# Mutating a minibinder against a Vibrio vulnificus ester cyclase

A lone tryptophan marked the site on the target, an ester cyclase from Vibrio vulnificus. It sat on one of several strands that, together with a helix and nearby loops, made up the surface facing a 75-residue helical minibinder.

Target sequence: MKKILLASALTLMGGNVMSNELAPEIFVNDGSASVNSIKDAAMNYAKFWNTGDEAYAREALAMDFIDKTPPEGRRAGIEGVLEASANFRKAVPDLHVTVEHLLITGEFTTIRYRFKGHFSGVMGEVKGANQTIDFPAVDIYQIQQGKIINNWHMEDYATFFAQAGIK

Starting binder: MTEREKRKERIAELASEFNKAFEEALRNGSDENLEKYREIMKQLVELAKEYPDDYLEVYEEGNYDFFGGTRRKRN

Computed backbone of the complex, before any changes:
Amino acid sequence: MKKILLASALTLMGGNVMSNELAPEIFVNDGSASVNSIKDAAMNYAKFWNTGDEAYAREALAMDFIDKTPPEGRRAGIEGVLEASANFRKAVPDLHVTVEHLLITGEFTTIRYRFKGHFSGVMGEVKGANQTIDFPAVDIYQIQQGKIINNWHMEDYATFFAQAGIK
Amino acid sequence: MTEREKRKERIAELASEFNKAFEEALRNGSDENLEKYREIMKQLVELAKEYPDDYLEVYEEGNYDFFGGTRRKRN
Repeated sequence: MKKILLASALTLMGGNVMSNELAPEIFVNDGSASVNSIKDAAMNYAKFWNTGDEAYAREALAMDFIDKTPPEGRRAGIEGVLEASANFRKAVPDLHVTVEHLLITGEFTTIRYRFKGHFSGVMGEVKGANQTIDFPAVDIYQIQQGKIINNWHMEDYATFFAQAGIK
Repeated sequence: MTEREKRKERIAELASEFNKAFEEALRNGSDENLEKYREIMKQLVELAKEYPDDYLEVYEEGNYDFFGGTRRKRN
């Protein structure tokens, strides 16, 4: 198995799309200084979801951050996402989150996450039975001055609910 | 076709429609496009809650991944 990574040095090759059996992680990078700060913000927020460490969220999110697609009842701003992370970790204590794709297009950035673990904790009143959890999510960030100011997001809820057995 | 076979076909169709609708929302994030894929996800969630085994069979056997990827088998 070979991993194909975009190194810090870009090689400009004619439109070679690597069609291989390994779905490679693809970073879109136009080489501008703002692209690096956009990448850093997105990857710090990914580390927050992977670890639950709020320092990563505080580093990635602007002070006036807005969740544009909040679930019902989510608190505004960073406090809402901190609570969401904590609540999901109550359900899936061994949560591990990775980045599959990161696409940077101007100040907008799209990131595809993979959430893995086991529903061994609780979600509301539903107690887990150690069901395997493996589902993706996609966020669209608007990033200005190296901080995420807006997030539009969608999780593969159907796959999660089927895996978790939540009715 | 049996009712189960029709249900599985519907799940696969909705999953494909969801991927197309979400890809369009990534290209053009209008309110209409955002609403479209969310409506499809709502229908998928209802089927996944009511028929989780049928949903997972389609998902694991299908040649799709959420957001247009290649089919994956769990190891």

All structures and binding effects here were computed predictions, not laboratory measurements. Each mutant was built on the best binder so far, called the working design, and compared with it.

## V45E

Binder V45, on helix 2, lay against target Y157, A158 and F161. With glutamate there, the mutant was predicted to come out far behind the working design. No reliable binding pose emerged, probably because burying a carboxylate among nonpolar groups strips it of water without supplying a partner.

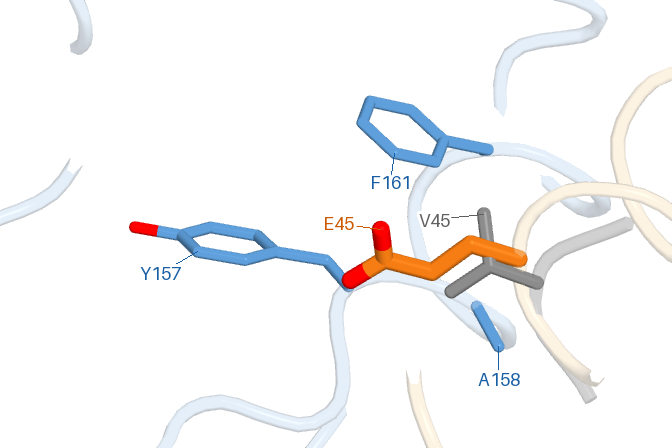
V45E is shown with the old side chain gray, the new one orange, and target Y157, A158 and F161 blue. Dashes in these pictures mark polar contacts in a single prediction; the description keeps to bonds found in a majority of the models.

## A48S+L56F

Binder A48 on helix 2 touched target A158, and L56 on helix 3 touched target A162. Against the working design, the pair likely lost heavily on predicted binding. The binder could not be placed with confidence. Either a buried hydroxyl or a bulkier ring might have disturbed the fit against these alanines.

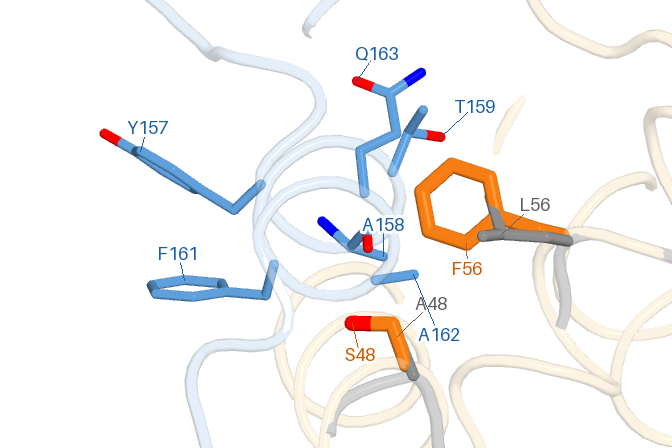
A48S+L56F is overlaid on the earlier pose beside target A158, A162 and their neighbours.

## A48Q

The binder's A48, facing target A158, was next changed alone to glutamine. Interaction with the target was predicted to be strongly disfavoured. The complex had no dependable arrangement. Alanine facing alanine lets helices approach closely, so there was probably no room for a long polar side chain.

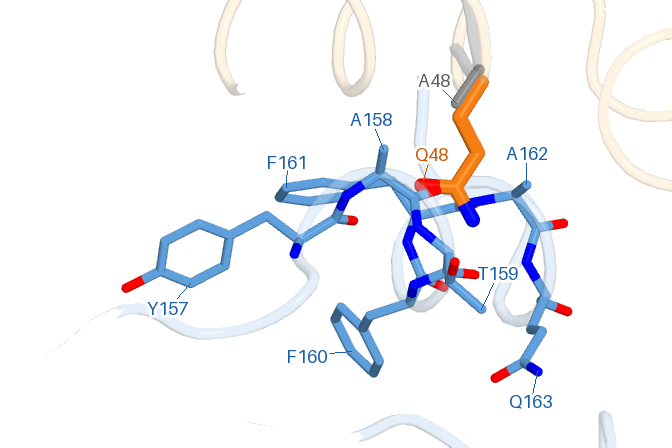
A48Q is overlaid on the earlier pose beside target residues Y157 through Q163.

## E50K+R74K

Binder E50 on helix 2 only grazed target K167, and loop residue R74 had no lasting contact. With lysine at both, the mutant was expected to come out about level with the working design, and it was not kept. The contacts were unchanged, suggesting that even a charge reversal mattered little at this margin.

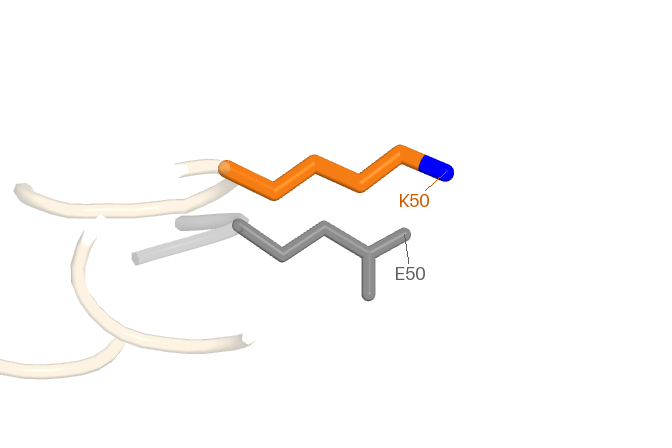
E50K is shown with no target residue near enough to draw.

## P52A+Y55W

On binder helix 3, P52 rested on target A162, while Y55 covered target A158, T159 and A162 and hydrogen-bonded to T159. In the prediction, this mutant lost to the working design by a wide margin. No convincing pose remained. Tryptophan may have been too large, or losing proline may have altered the start of the helix.

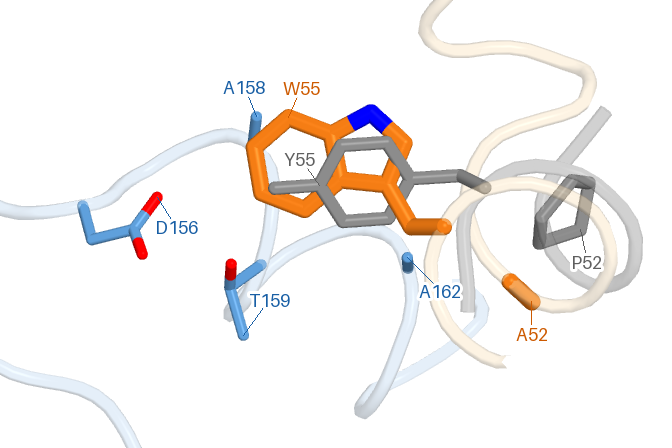
P52A+Y55W is overlaid on the earlier pose near target D156, A158, T159 and A162.

## M41W

Binder M41, on helix 2, leaned on target A158. Under M41W, the modelled interaction was sharply disfavoured. The binder's placement became uncertain, plausibly because a rigid indole could not fit where flexible methionine had.

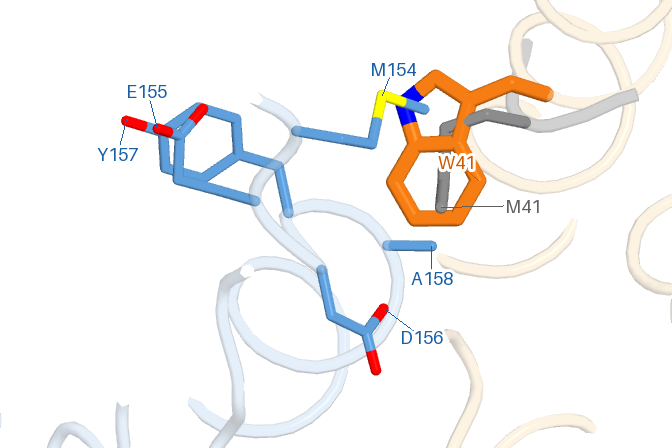
M41W is shown beside target residues M154 through A158.

## Y55F+F67V

Binder Y55 lay across the target helix and hydrogen-bonded to its T159, while F67, in the binder's closing loop, met target A137 and V138. The double mutant was predicted to come out behind the working design.

The pose shifted. F55 still covered target A158, T159 and A162 but lacked the hydrogen bond, and V67 traded the ring's packing for a backbone hydrogen bond to target R112. Either loss could have been responsible.

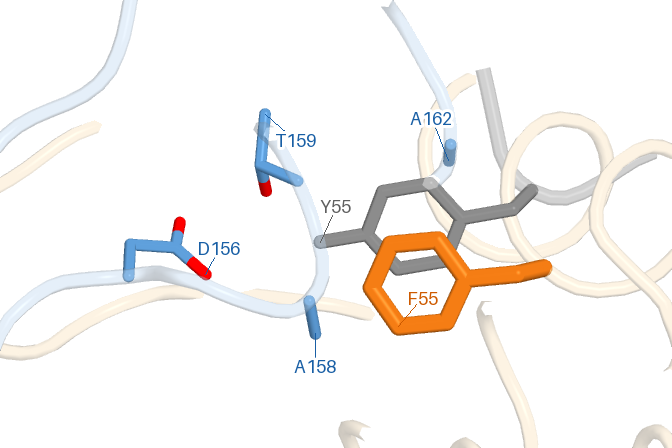
Y55F is shown with target D156, A158, T159 and A162.

## K49Y

Binder K49, late in helix 2, ran alongside target F161 and K167. Against the working design, tyrosine likely lost badly on computed binding. No trustworthy pose was found. Lysine can pack through its slender hydrocarbon stem, a fit that a broad ring perhaps could not copy.

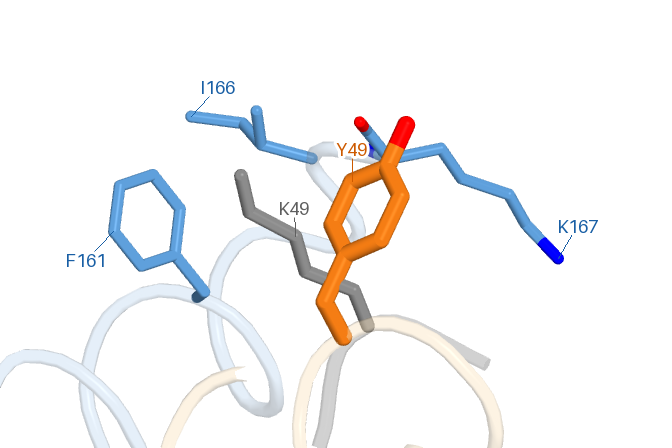
K49Y is overlaid on the earlier pose near target F161, I166 and K167.

## L34I+K49A

On binder helix 2, L34 brushed the site's tryptophan, W152, and K49 lay against target F161 and K167. With isoleucine and alanine in their places, interaction was predicted to be disfavoured. The pose was again uncertain. Shortening lysine probably removed useful packing, although the β-branched isoleucine may also have suited the helix poorly.

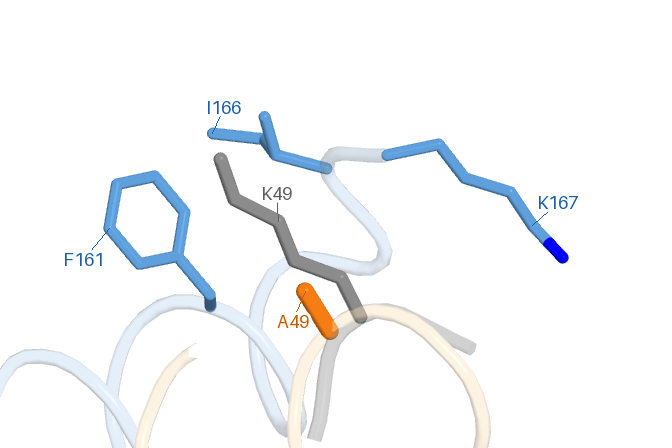
K49A is overlaid on the earlier pose near target F161, I166 and K167.

## Y37N

Binder Y37, on helix 2, pressed against target M154. The asparagine mutant was predicted to come out ahead, and it became the working design. N37 only skimmed M154, so the contacts did not explain the gain.

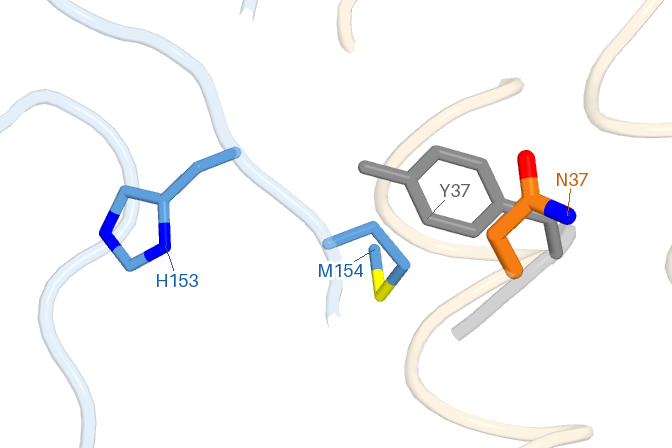
Y37N is shown beside target H153 and M154.

## K49Y+L56F

In the new working design, binder K49 touched target F161 and K167, and binder L56 touched target A162 and Q163. Two aromatic replacements likely lost heavily on predicted binding. The binder had no credible placement. Both mutations had appeared in earlier losses, and the result for K49Y alone suggested that it could have sufficed here.

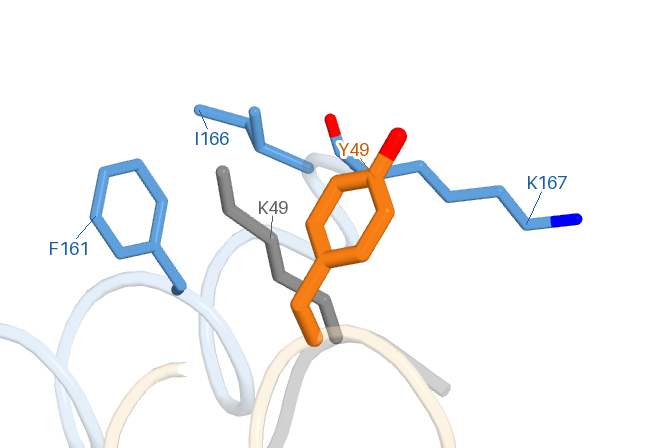
K49Y is superimposed on the earlier pose with target F161, I166 and K167.

## V45W+G69W

Binder V45 sat against target Y157, A158 and F161, while the binder's loop residue G69 grazed target R112. With tryptophan at both, the computed interaction was greatly disfavoured. No reliable complex emerged. Crowding at position 45 was a plausible cause, though the loop may also have needed glycine's flexibility.

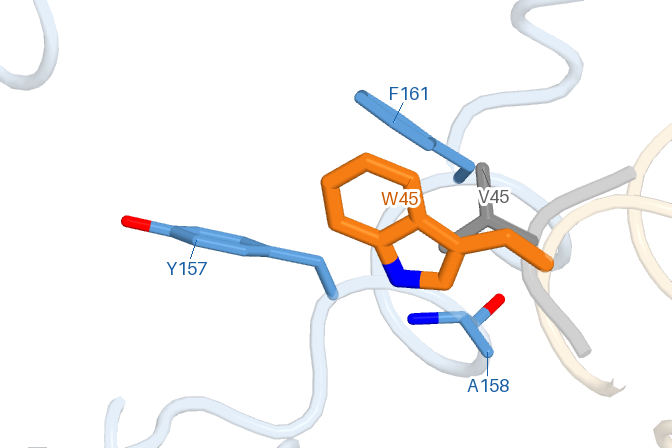
V45W is shown with target Y157, A158 and F161.

## L34F+G68N

Binder L34 by now rested on target W152, and the binder's loop residue G68 had no regular partner. This mutant was predicted to come out ahead of the working design, and both mutations were carried forward.

F34 reached target T69 and I140 as well as W152, and binder N68 hydrogen-bonded to target R112. Binder D31 also gained a hydrogen bond to W152. The larger ring probably covered the tryptophan's surroundings better, but neither mutation was tested alone.

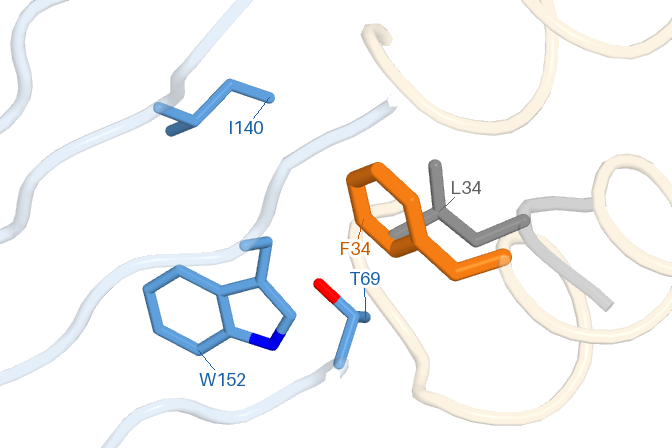
L34F is shown among target T69, I140 and W152.

## A48D+Y64D

Binder A48 now touched target A158 and A162, whereas loop residue Y64 made no sustained contact. Against the working design, the two aspartates likely lost by a large margin on modelled binding. No pose could be trusted. Every mutant replacing A48 had fared badly, which pointed to a tight nonpolar space, although Y64D may have contributed.

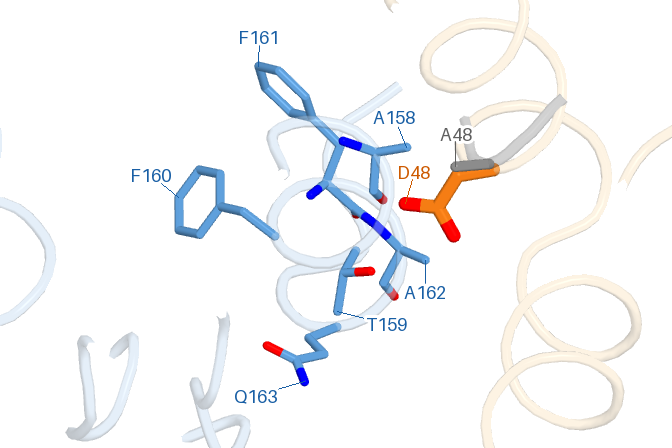
A48D is overlaid on the earlier pose beside target residues A158 through Q163.

## E60D

Binder E60, on helix 3, had no consistent contact with the target. Under E60D, interaction was predicted to be essentially unaffected, and the working design stayed as it was. D60 found no partner either, so shortening the side chain while keeping its charge presumably changed little.

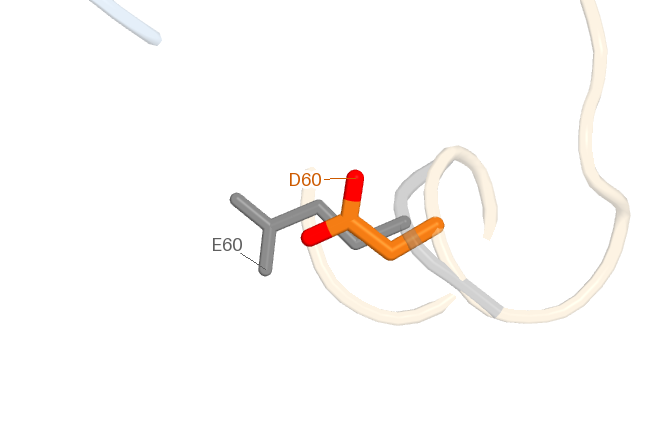
E60D is shown with the old binder overlaid on the new pose and no target residue close enough to draw.

## G29I+E60D

Binder G29, in the loop between helices 1 and 2, lightly touched target W152, while E60 remained without a partner. The pair was expected to come out ahead on binding, and both mutations entered the working design.

I29 nestled against target F108, I140 and W152, and binder D31 gained a salt bridge to target K68. D60 still had no stable contact. Since E60D alone had been neutral, the gain probably came from isoleucine covering this hydrophobic patch.

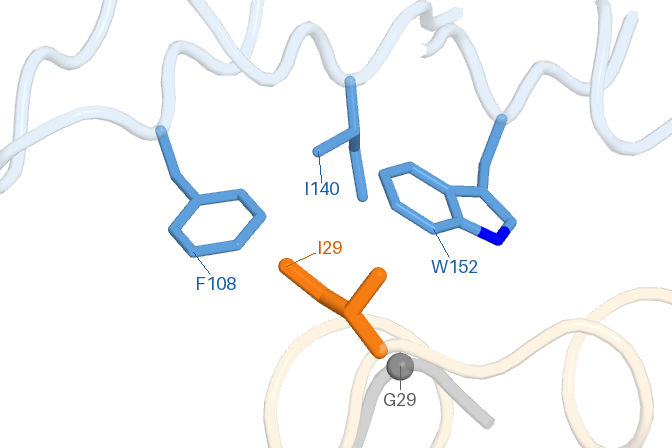
G29I is shown with target F108, I140 and W152.

## D65N

Binder D65, in the closing loop, formed salt bridges with target R112 and R114 but lay near the like charge of target E100. Against the working design, asparagine likely tied on predicted binding, and it was not adopted. N65 merely brushed target P136 and D156. Relief from repulsion may have offset the lost salt bridges.

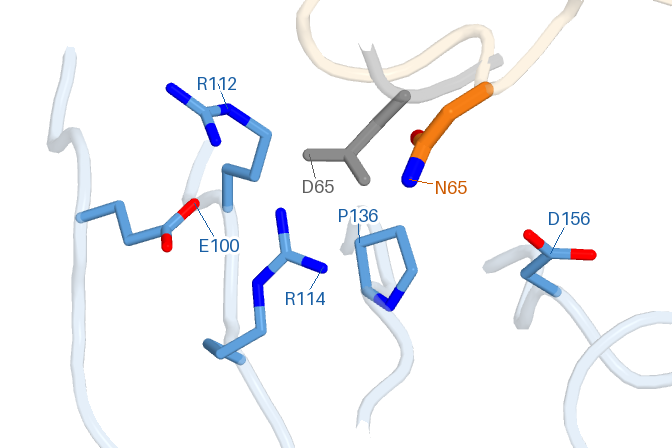
D65N is shown near target E100, R112, R114, P136 and D156.

## L26M+N63D

Binder L26, on helix 1, touched target I140, and loop residue N63 had no persistent contact. Under this pair, the modelled interaction was about unchanged, and neither mutation was kept. M26 reached target T110 as well as I140, while D63 stayed unengaged. The extra contact evidently brought the pair no net benefit.

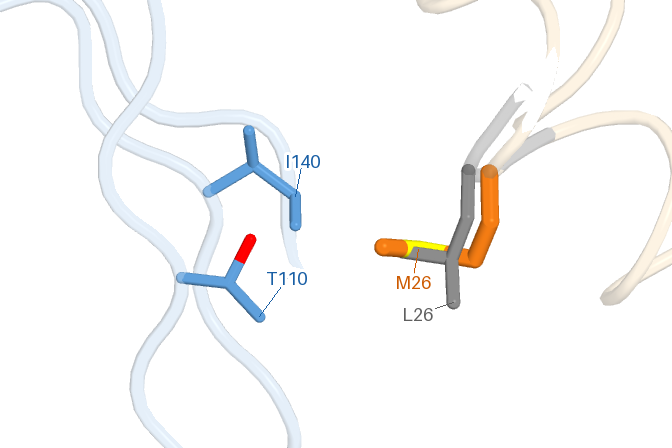
L26M is shown beside target T110 and I140.

## The final design

The best design carried G29I+L34F+Y37N+E60D+G68N. It was predicted to bind far better than the starting binder, with a confidently modelled interface.

Final sequence: MTEREKRKERIAELASEFNKAFEEALRNISDENFEKNREIMKQLVELAKEYPDDYLEVYDEGNYDFFNGTRRKRN

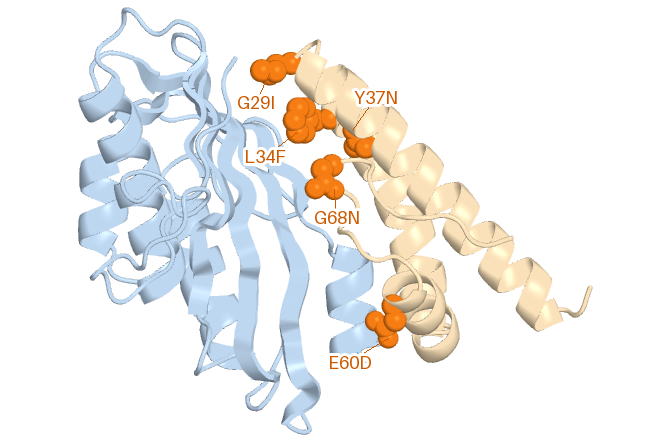
The whole final complex is shown with the target pale blue, the binder pale orange, and side chains that differ from the start as orange spheres.

## What the target wanted from a binder

Along the target helix from Y157 to Q163, the predictions favoured keeping the original close fit. On the binder, that meant flexible M41, compact nonpolar V45, tiny A48 and long, slender K49, supported by P52, L56 and the hydrogen-bonding Y55. Those last three were changed only in paired mutations, so their individual needs were less certain.

Around target W152, F108 and I140, the predictions favoured more hydrophobic coverage, with isoleucine at binder position 29 and phenylalanine at 34, the latter tested only with G68N. Leucine or methionine served at 26, and binder D31 added polar links to target K68 and W152. At binder position 37, asparagine was preferred to tyrosine.

On the target strands, binder F18, F22 and F67 supplied aromatic packing around target V138 and M154. Nearby polar contacts looked less decisive: binder D65 could give up its salt bridges without a predicted penalty, and the hydrogen bond from binder N68 was not among the final contacts. Above all, the predictions favoured avoiding new acidic, larger polar or bulky aromatic side chains where the binder met the target helix.